The target is VirB7, a putative type IV secretion system lipoprotein from Sphingobacterium; the sequence shown may be a single domain of it.

Target sequence: MKKSIFFLLVALALASCQSKEGKIFSFVEDFNNSEIVNPLIKQSKAYYINKREANIDFIFNAEDSVITNDILKKSFSSILGQVINAHPDLNTLVNDGVIFNLRIFNQFGTKVIESPLNKDNIKDLNVF

Starting 64-residue minibinder: MVAEALEKLRRDRRYARMLYRSPQAASFFFNMLLDAARGDGEEYTPEAIRRFRRKLERIMREAA

The two are predicted to dock like this:
Amino acid sequence: MKKSIFFLLVALALASCQSKEGKIFSFVEDFNNSEIVNPLIKQSKAYYINKREANIDFIFNAEDSVITNDILKKSFSSILGQVINAHPDLNTLVNDGVIFNLRIFNQFGTKVIESPLNKDNIKDLNVF
Amino acid sequence: MVAEALEKLRRDRRYARMLYRSPQAASFFFNMLLDAARGDGEEYTPEAIRRFRRKLERIMREAA
Repeated sequence: MKKSIFFLLVALALASCQSKEGKIFSFVEDFNNSEIVNPLIKQSKAYYINKREANIDFIFNAEDSVITNDILKKSFSSILGQVINAHPDLNTLVNDGVIFNLRIFNQFGTKVIESPLNKDNIKDLNVF
Repeated sequence: MVAEALEKLRRDRRYARMLYRSPQAASFFFNMLLDAARGDGEEYTPEAIRRFRRKLERIMREAA
């Protein structure tokens, strides 16, 4: 009885002490090991920053004649929605207070838009 | 915005063939155009959206 209760209390304490940092690190590794399934995305990579932050970079395989920088900027919601659908842990971590800095680059490496994704603004981005 | 982008796509056969080969890319491309148009304040009826989608499909088939 008392030995079993003690073990249960220790297990609960260990579970409650699991760091958000470890979850972010696992997300970053999983993201970077995943395959890019959208041929419009040339390259993607996540970076661990600290216990509360990570970056996610996308380089689009977009040609200026059809997908312009202006279109990329104005369609950020669609880009984000595809990322969340492919990586559902992103939404969970954001709701847990993690900040993801999303950076979109065109095919020439020019940064087109950078936006933080946090609990306060995730609904304002009209995620699909 | 959408009509202009589709005309540019018609002139870029390589890009149109890429979309033809990937229904996922084509769907993503079309949704990007619709989102960008909304950002410019353009409202489209469901009928207009269907016409644009059919035009996209035709452009892709012609480039194939």

The target's site combines loops at V37–L40 and N61–I67, the strand residue F60, and helical residues from D70 to Q82. Hydrophobic side chains lie alongside the charged E63, D70 and K74. All structures and binding outcomes here are computed by a model, not measured. Replacements always refer to the binder.

## Round 1: positions 15 and 24

Y15→N + Q24→L scores below the starting design, which remains the running best. In binder helix 2, Y15 rests against target L40, E63, V66 and I67, while Q24 in helix 3 only grazes target V37. The variant cannot be placed reliably. Losing the broad aromatic surface is a plausible cause, but the two effects are inseparable.

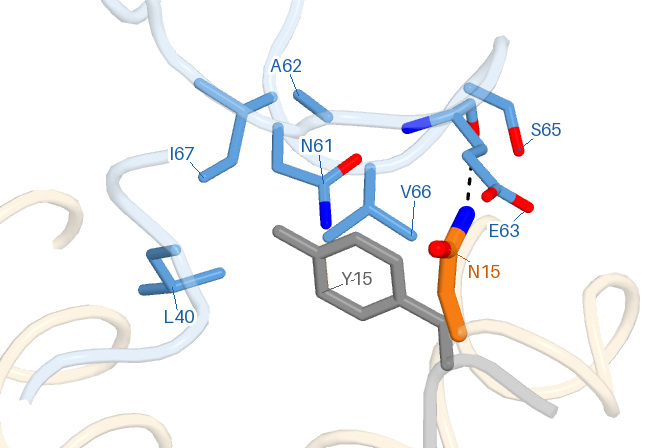
Y15→N near target L40, E63, V66 and I67, with the old side chain gray, the new one orange and target residues blue. The close-ups each come from a single predicted structure, whose polar contacts are dashed; the discussion ignores those that don't recur across predictions.

## Round 2: position 28

F28→W raises predicted affinity and becomes the running best. In helix 3, tryptophan keeps phenylalanine's contacts with target L40, F60, I79 and Q82, gives up S78, and reaches N38 and I41. Binder M32 also gains target F60 and I67. The benefit may come from a better fit across this largely hydrophobic patch.

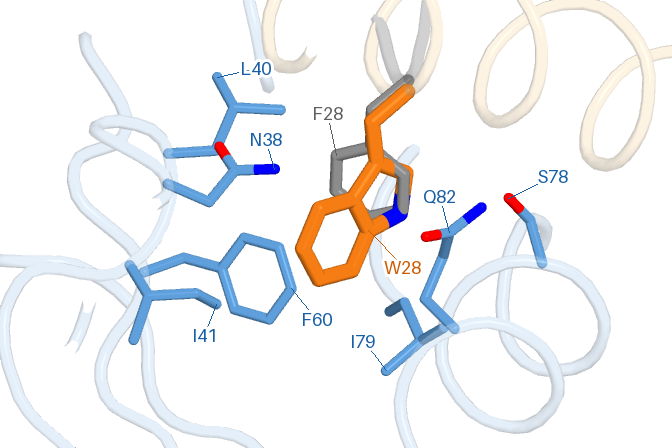
F28→W among target N38, L40, I41, F60, I79 and Q82.

## Round 3: positions 8 and 29

K8→E + F29→Y scores far below the running best. Binder K8, in helix 1, had touched target S65, and F29, in helix 3, had covered target V66 and I67. The variant's pose is uncertain. A new negative charge near the loop bearing target E63 could be unfavorable, though neither replacement is tested alone.

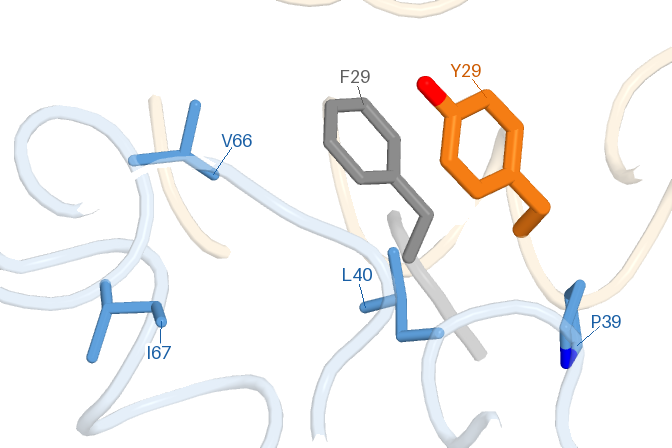
F29→Y beside target V66 and I67.

## Round 4: positions 12 and 31

With D12→E + N31→L, predicted affinity is much lower. Binder loop residue D12 touches target V66 and lies near the like-charged E63; N31 only brushes target S78. No dependable pose emerges. The longer acid might increase repulsion, or leucine might suit the polar serine poorly.

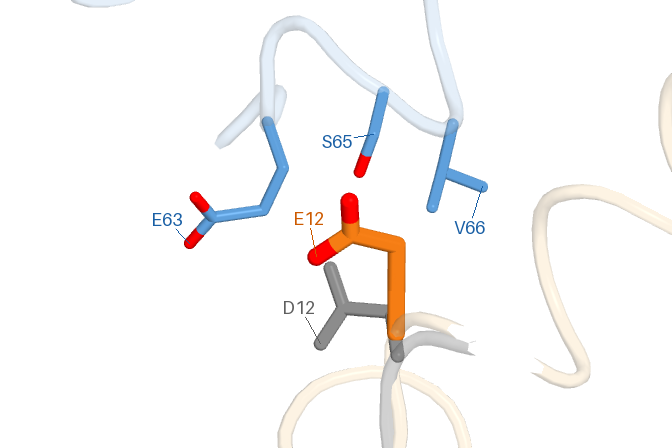
D12→E, overlaid on the earlier pose, near target E63 and V66.

## Round 5: position 8

K8→R scores about level with the running best and is not kept. Arginine preserves the positive charge and the contact with target S65, adding a hydrogen bond to that residue's backbone. An extra hydrogen bond need not help, perhaps because water competes for the same partners.

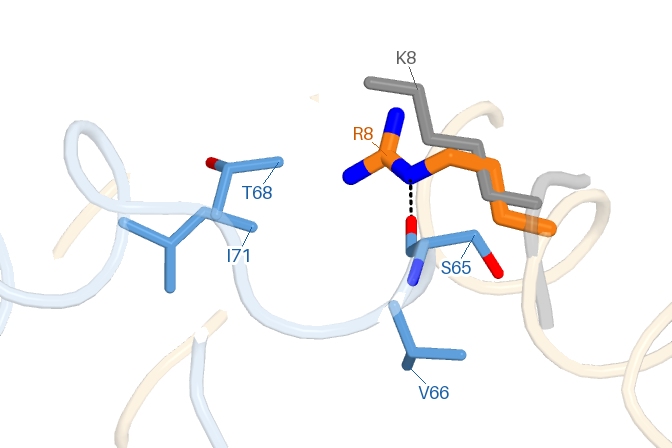
R8 from K8→R beside target S65 and V66.

## Round 6: position 15

Y15→L underperforms in silico. Tyrosine spans target E63, V66 and I67, whereas leucine reaches only V66, and binder M32 loses target I67 too. Hydrophobicity alone seems insufficient here; the ring's reach probably matters.

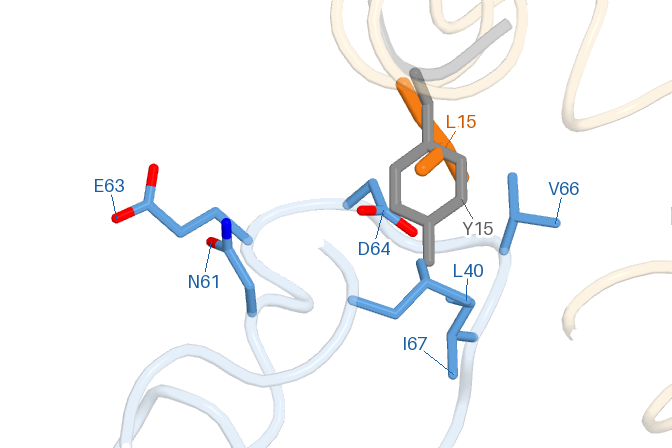
Y15→L facing target E63, V66 and I67.

## Round 7: positions 24 and 29

Q24→E + F29→L falls far below the running best in predicted affinity. Binder Q24 had skimmed target V37 and N38, and F29 had lain against target V66 and I67. The model cannot settle on a pose. Reduced cover of that hydrophobic pair is one possible cause, and the added charge another.

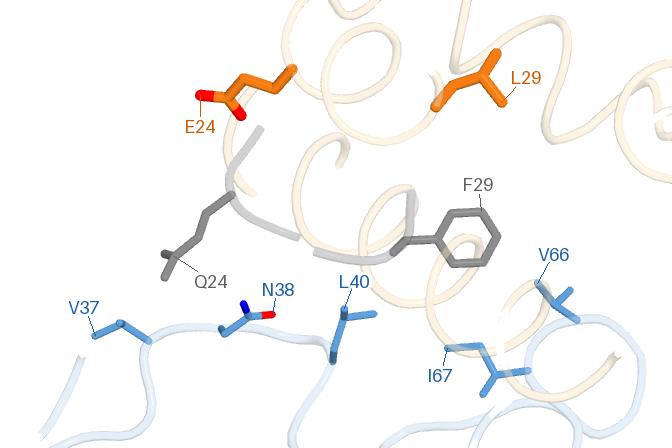
Q24→E + F29→L, overlaid on the earlier pose, near target V37, N38, V66 and I67.

## Round 8: positions 33 and 36

L33→V + A36→I underperforms by a wide margin in silico. Both original helix 3 residues meet target I71, and A36 also meets target K74. The variant has no trustworthy placement. Shortening one side chain while enlarging the other may spoil the fit around target I71, even though both stay hydrophobic.

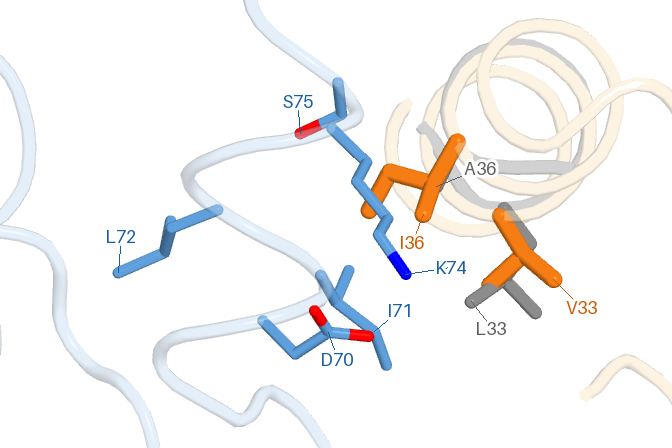
L33→V + A36→I, overlaid on the earlier pose, around target I71 and K74.

## Round 9: position 15

Y15→S scores below the running best, and its pose is uncertain. Serine retains a hydroxyl but lacks the ring that lay across target E63, V66 and I67. Together with the leucine result, this suggests that the position needs a broad side chain.

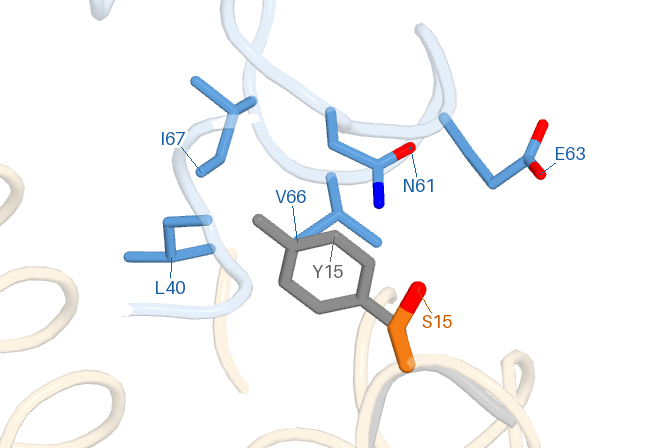
Y15→S near target E63, V66 and I67.

## Round 10: position 36

Predicted affinity is far lower with A36→N. Alanine sits against target I71 and K74, while the asparagine variant cannot be positioned with confidence. This single replacement shows that the position is sensitive, possibly because a polar amide fits poorly against isoleucine and the hydrocarbon stem of lysine.

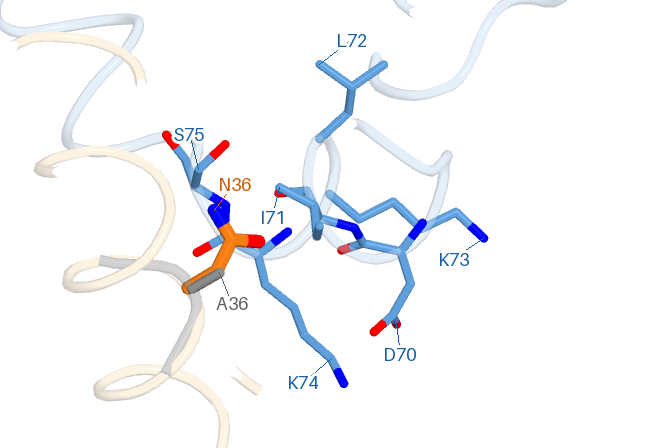
A36→N, overlaid on the earlier pose, beside target I71 and K74.

## Round 11: positions 18 and 22

M18→I + S22→A scores well below the running best. Binder M18, in helix 2, and S22, in the following loop, both touch target P39. With no reliable new pose, the contacts cannot show which replacement disturbs the fit around this proline.

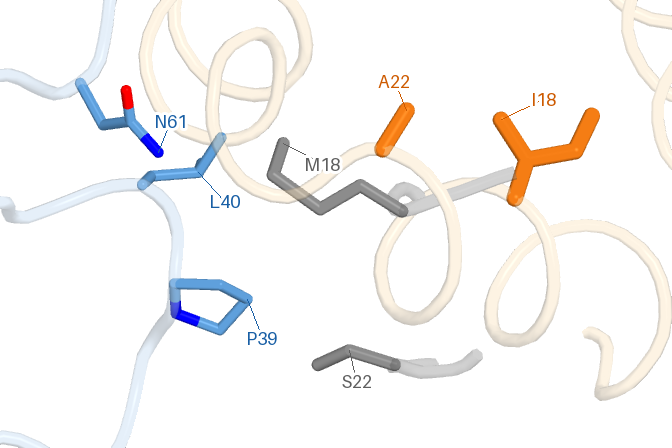
M18→I + S22→A, overlaid on the earlier pose, around target P39.

## Round 12: positions 29 and 36

F29→L + A36→K greatly underperforms in silico and leaves the binding pose unresolved. It removes the ring from target V66 and I67, and puts a long, positive side chain where alanine met target I71 and K74. Lost packing, crowding and charge repulsion could each contribute.

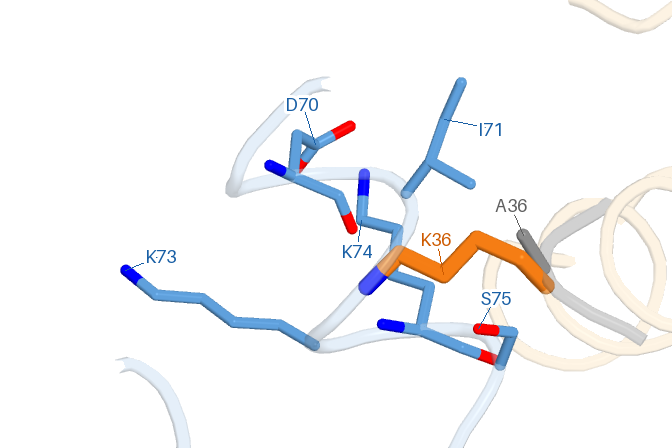
A36→K, overlaid on the earlier pose, near target I71 and K74.

## Round 13: positions 29 and 36

F29→Y + A36→T outperforms the running best in silico, and both replacements are carried forward. Tyrosine keeps the contacts with target V66 and I67, and threonine those with target I71 and K74. Binder Q24 now settles against target N38, and M32 against target I71.

Retaining a ring and a compact side chain may allow closer seating, though neither replacement earns the credit alone. Tyrosine's acceptance here casts suspicion on K8→E in round 3.

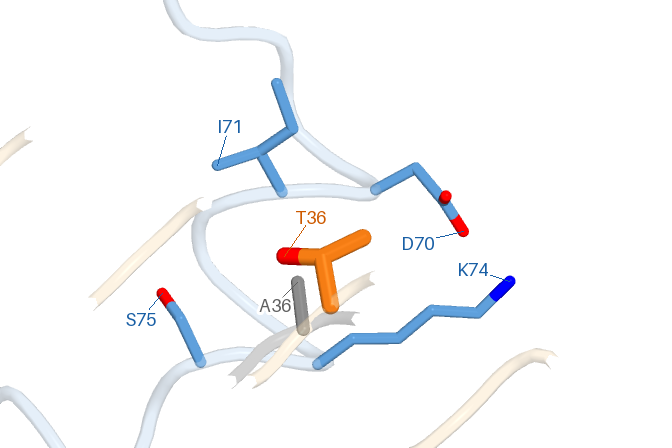
A36→T against target I71 and K74.

## Round 14: positions 24 and 25

Q24→L + A25→L scores far below the new running best. Binder Q24 had contacted target N38, and A25 had nestled against target P39 and L40. The variant's placement is doubtful. Leucine may be too bulky for the alanine's space, or a poor partner for the target's asparagine.

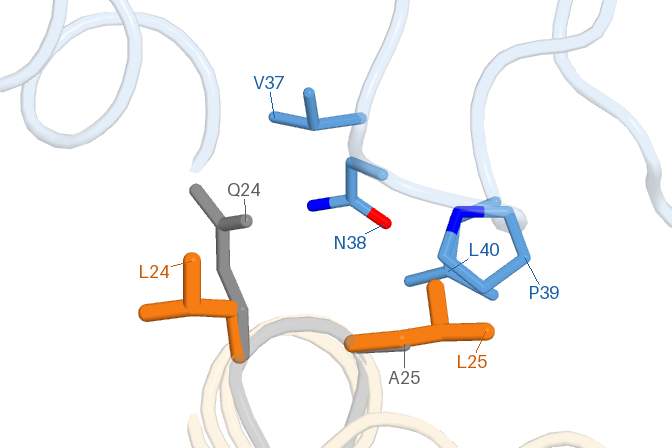
Q24→L + A25→L, overlaid on the earlier pose, along target N38, P39 and L40.

## Round 15: positions 15 and 40

Y15→R + D40→Q sharply lowers predicted affinity, and no firm pose results. In the running best, Y15 contacts target L40, E63, V66 and I67 and hydrogen-bonds to the backbone of target N61. Binder D40 forms a salt bridge with target K74, despite lying near the acidic D70. Losing the ring, the salt bridge or both probably outweighs any relief of repulsion.

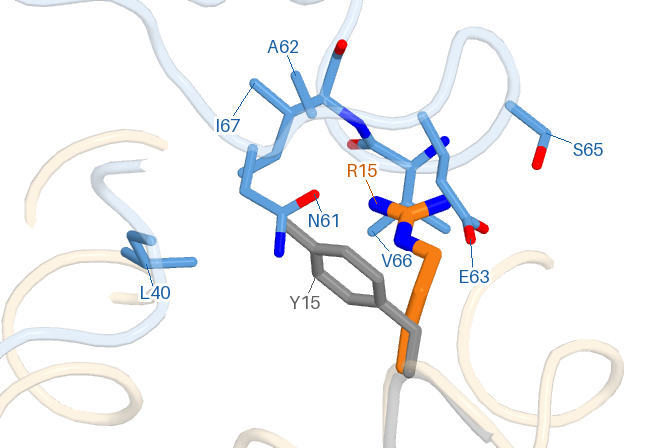
Y15→R, overlaid on the earlier pose, near target L40, N61, E63, V66 and I67.

## Round 16: positions 8 and 24

Predicted affinity is much lower for K8→I + Q24→V. Binder K8 had only glanced target S65, while Q24 lay against target N38. The new pose is unreliable, and such modest contacts explain little, although both replacements offer hydrophobic groups to polar partners.

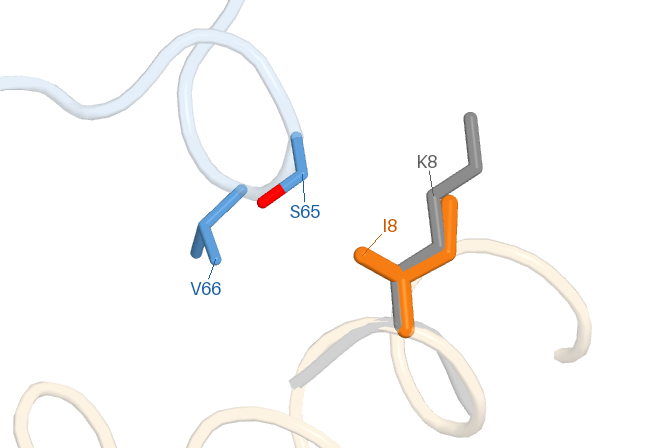
K8→I, overlaid on the earlier pose, beside target S65 and V66.

## Round 17: positions 15 and 36

Y15→L + T36→V scores far below the running best, with no convincing pose. Leucine, already unfavorable alone, cannot make tyrosine's hydrogen bond to the target N61 backbone. Valine resembles threonine in shape but drops its hydroxyl beside target I71 and K74; its own effect is unknown.

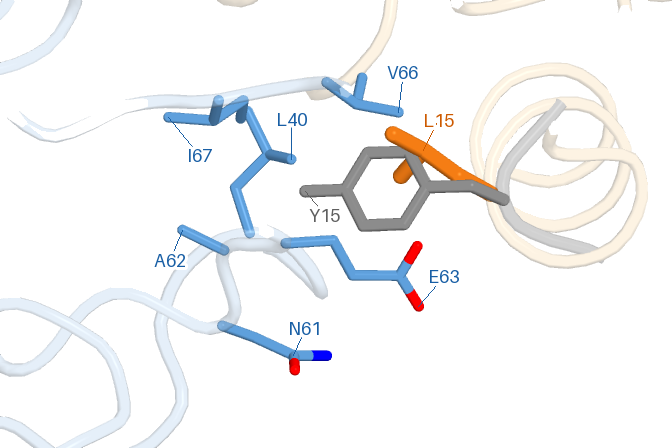
Y15→L, overlaid on the earlier pose, among target L40, N61, E63, V66 and I67.

## Round 18: positions 14 and 28

R14→E + W28→Y underperforms heavily in silico. Binder R14, in helix 2, had formed a salt bridge with target E63. W28 had contacted target L40, I41, F60 and Q82, also hydrogen-bonding to Q82. The variant cannot be placed securely. Turning attraction into repulsion is a plausible cause, but tyrosine may contribute.

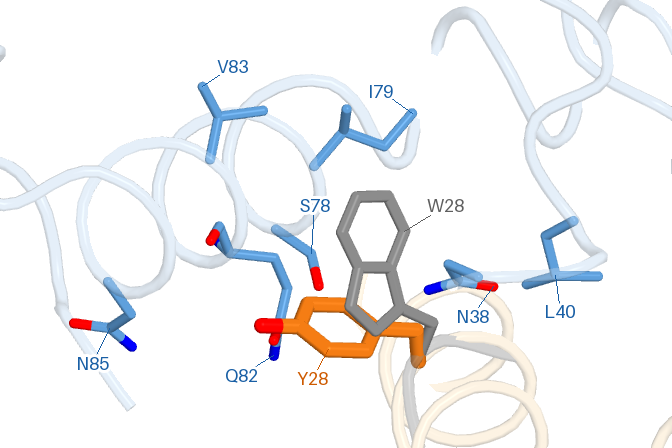
W28→Y, overlaid on the earlier pose, near target L40, I79 and Q82.

## Round 19: positions 28 and 39

W28→L + G39→Q scores above the running best, and both replacements are kept. Leucine retains target L40 and Q82 and picks up S78, while giving up I41, F60 and the hydrogen bond to Q82. In helix 3, glutamine reaches target K74, where glycine had no lasting contact.

Binder Q24 trades its packing against target N38 for a backbone hydrogen bond, and binder N31 and D35 gain hydrogen bonds to target S78. The helix may seat better, and glutamine favors helices more than glycine does, but neither replacement is isolated.

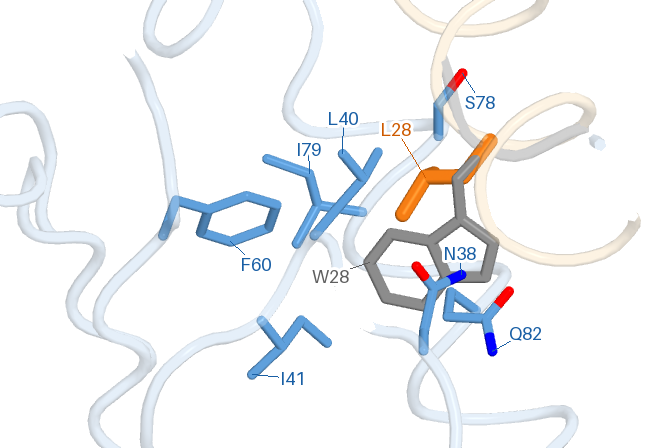
W28→L among target L40, F60, S78 and Q82.

## The resulting design

The round 19 design is the best overall, scoring far above the start with a confidently predicted interface. It carries F28→L + F29→Y + A36→T + G39→Q.

Final sequence: MVAEALEKLRRDRRYARMLYRSPQAASLYFNMLLDTARQDGEEYTPEAIRRFRRKLERIMREAA

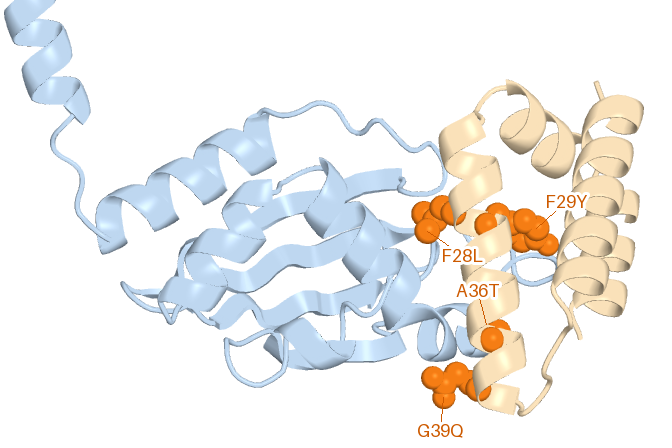
The final complex, with the target pale blue, the binder pale orange and side chains that differ from the start as orange spheres.

The predictions favor aromatic cover for target V66 and I67, with tyrosine at binder position 15 and tyrosine or phenylalanine at 29, supported by L9. Position 28 suits a hydrophobic side chain against target L40, either tryptophan or, alongside Q39, leucine. Binder M32 bridges target F60, I71 and S75, while M18, S22 and the small A25 surround target P39.

Along the target's helical face, the favored binder has a compact alanine or threonine at 36, N31 and D35 hydrogen-bonding to target S78, and Q39 and D40 meeting target K74. Lysine and arginine serve equally at binder position 8.

The clearest choices to avoid are leucine or serine at 15 and asparagine at 36. Paired replacements argue more tentatively against acids at 8 and 14, leucine at 29, long side chains at 25 or 36, and loss of the glutamine at 24.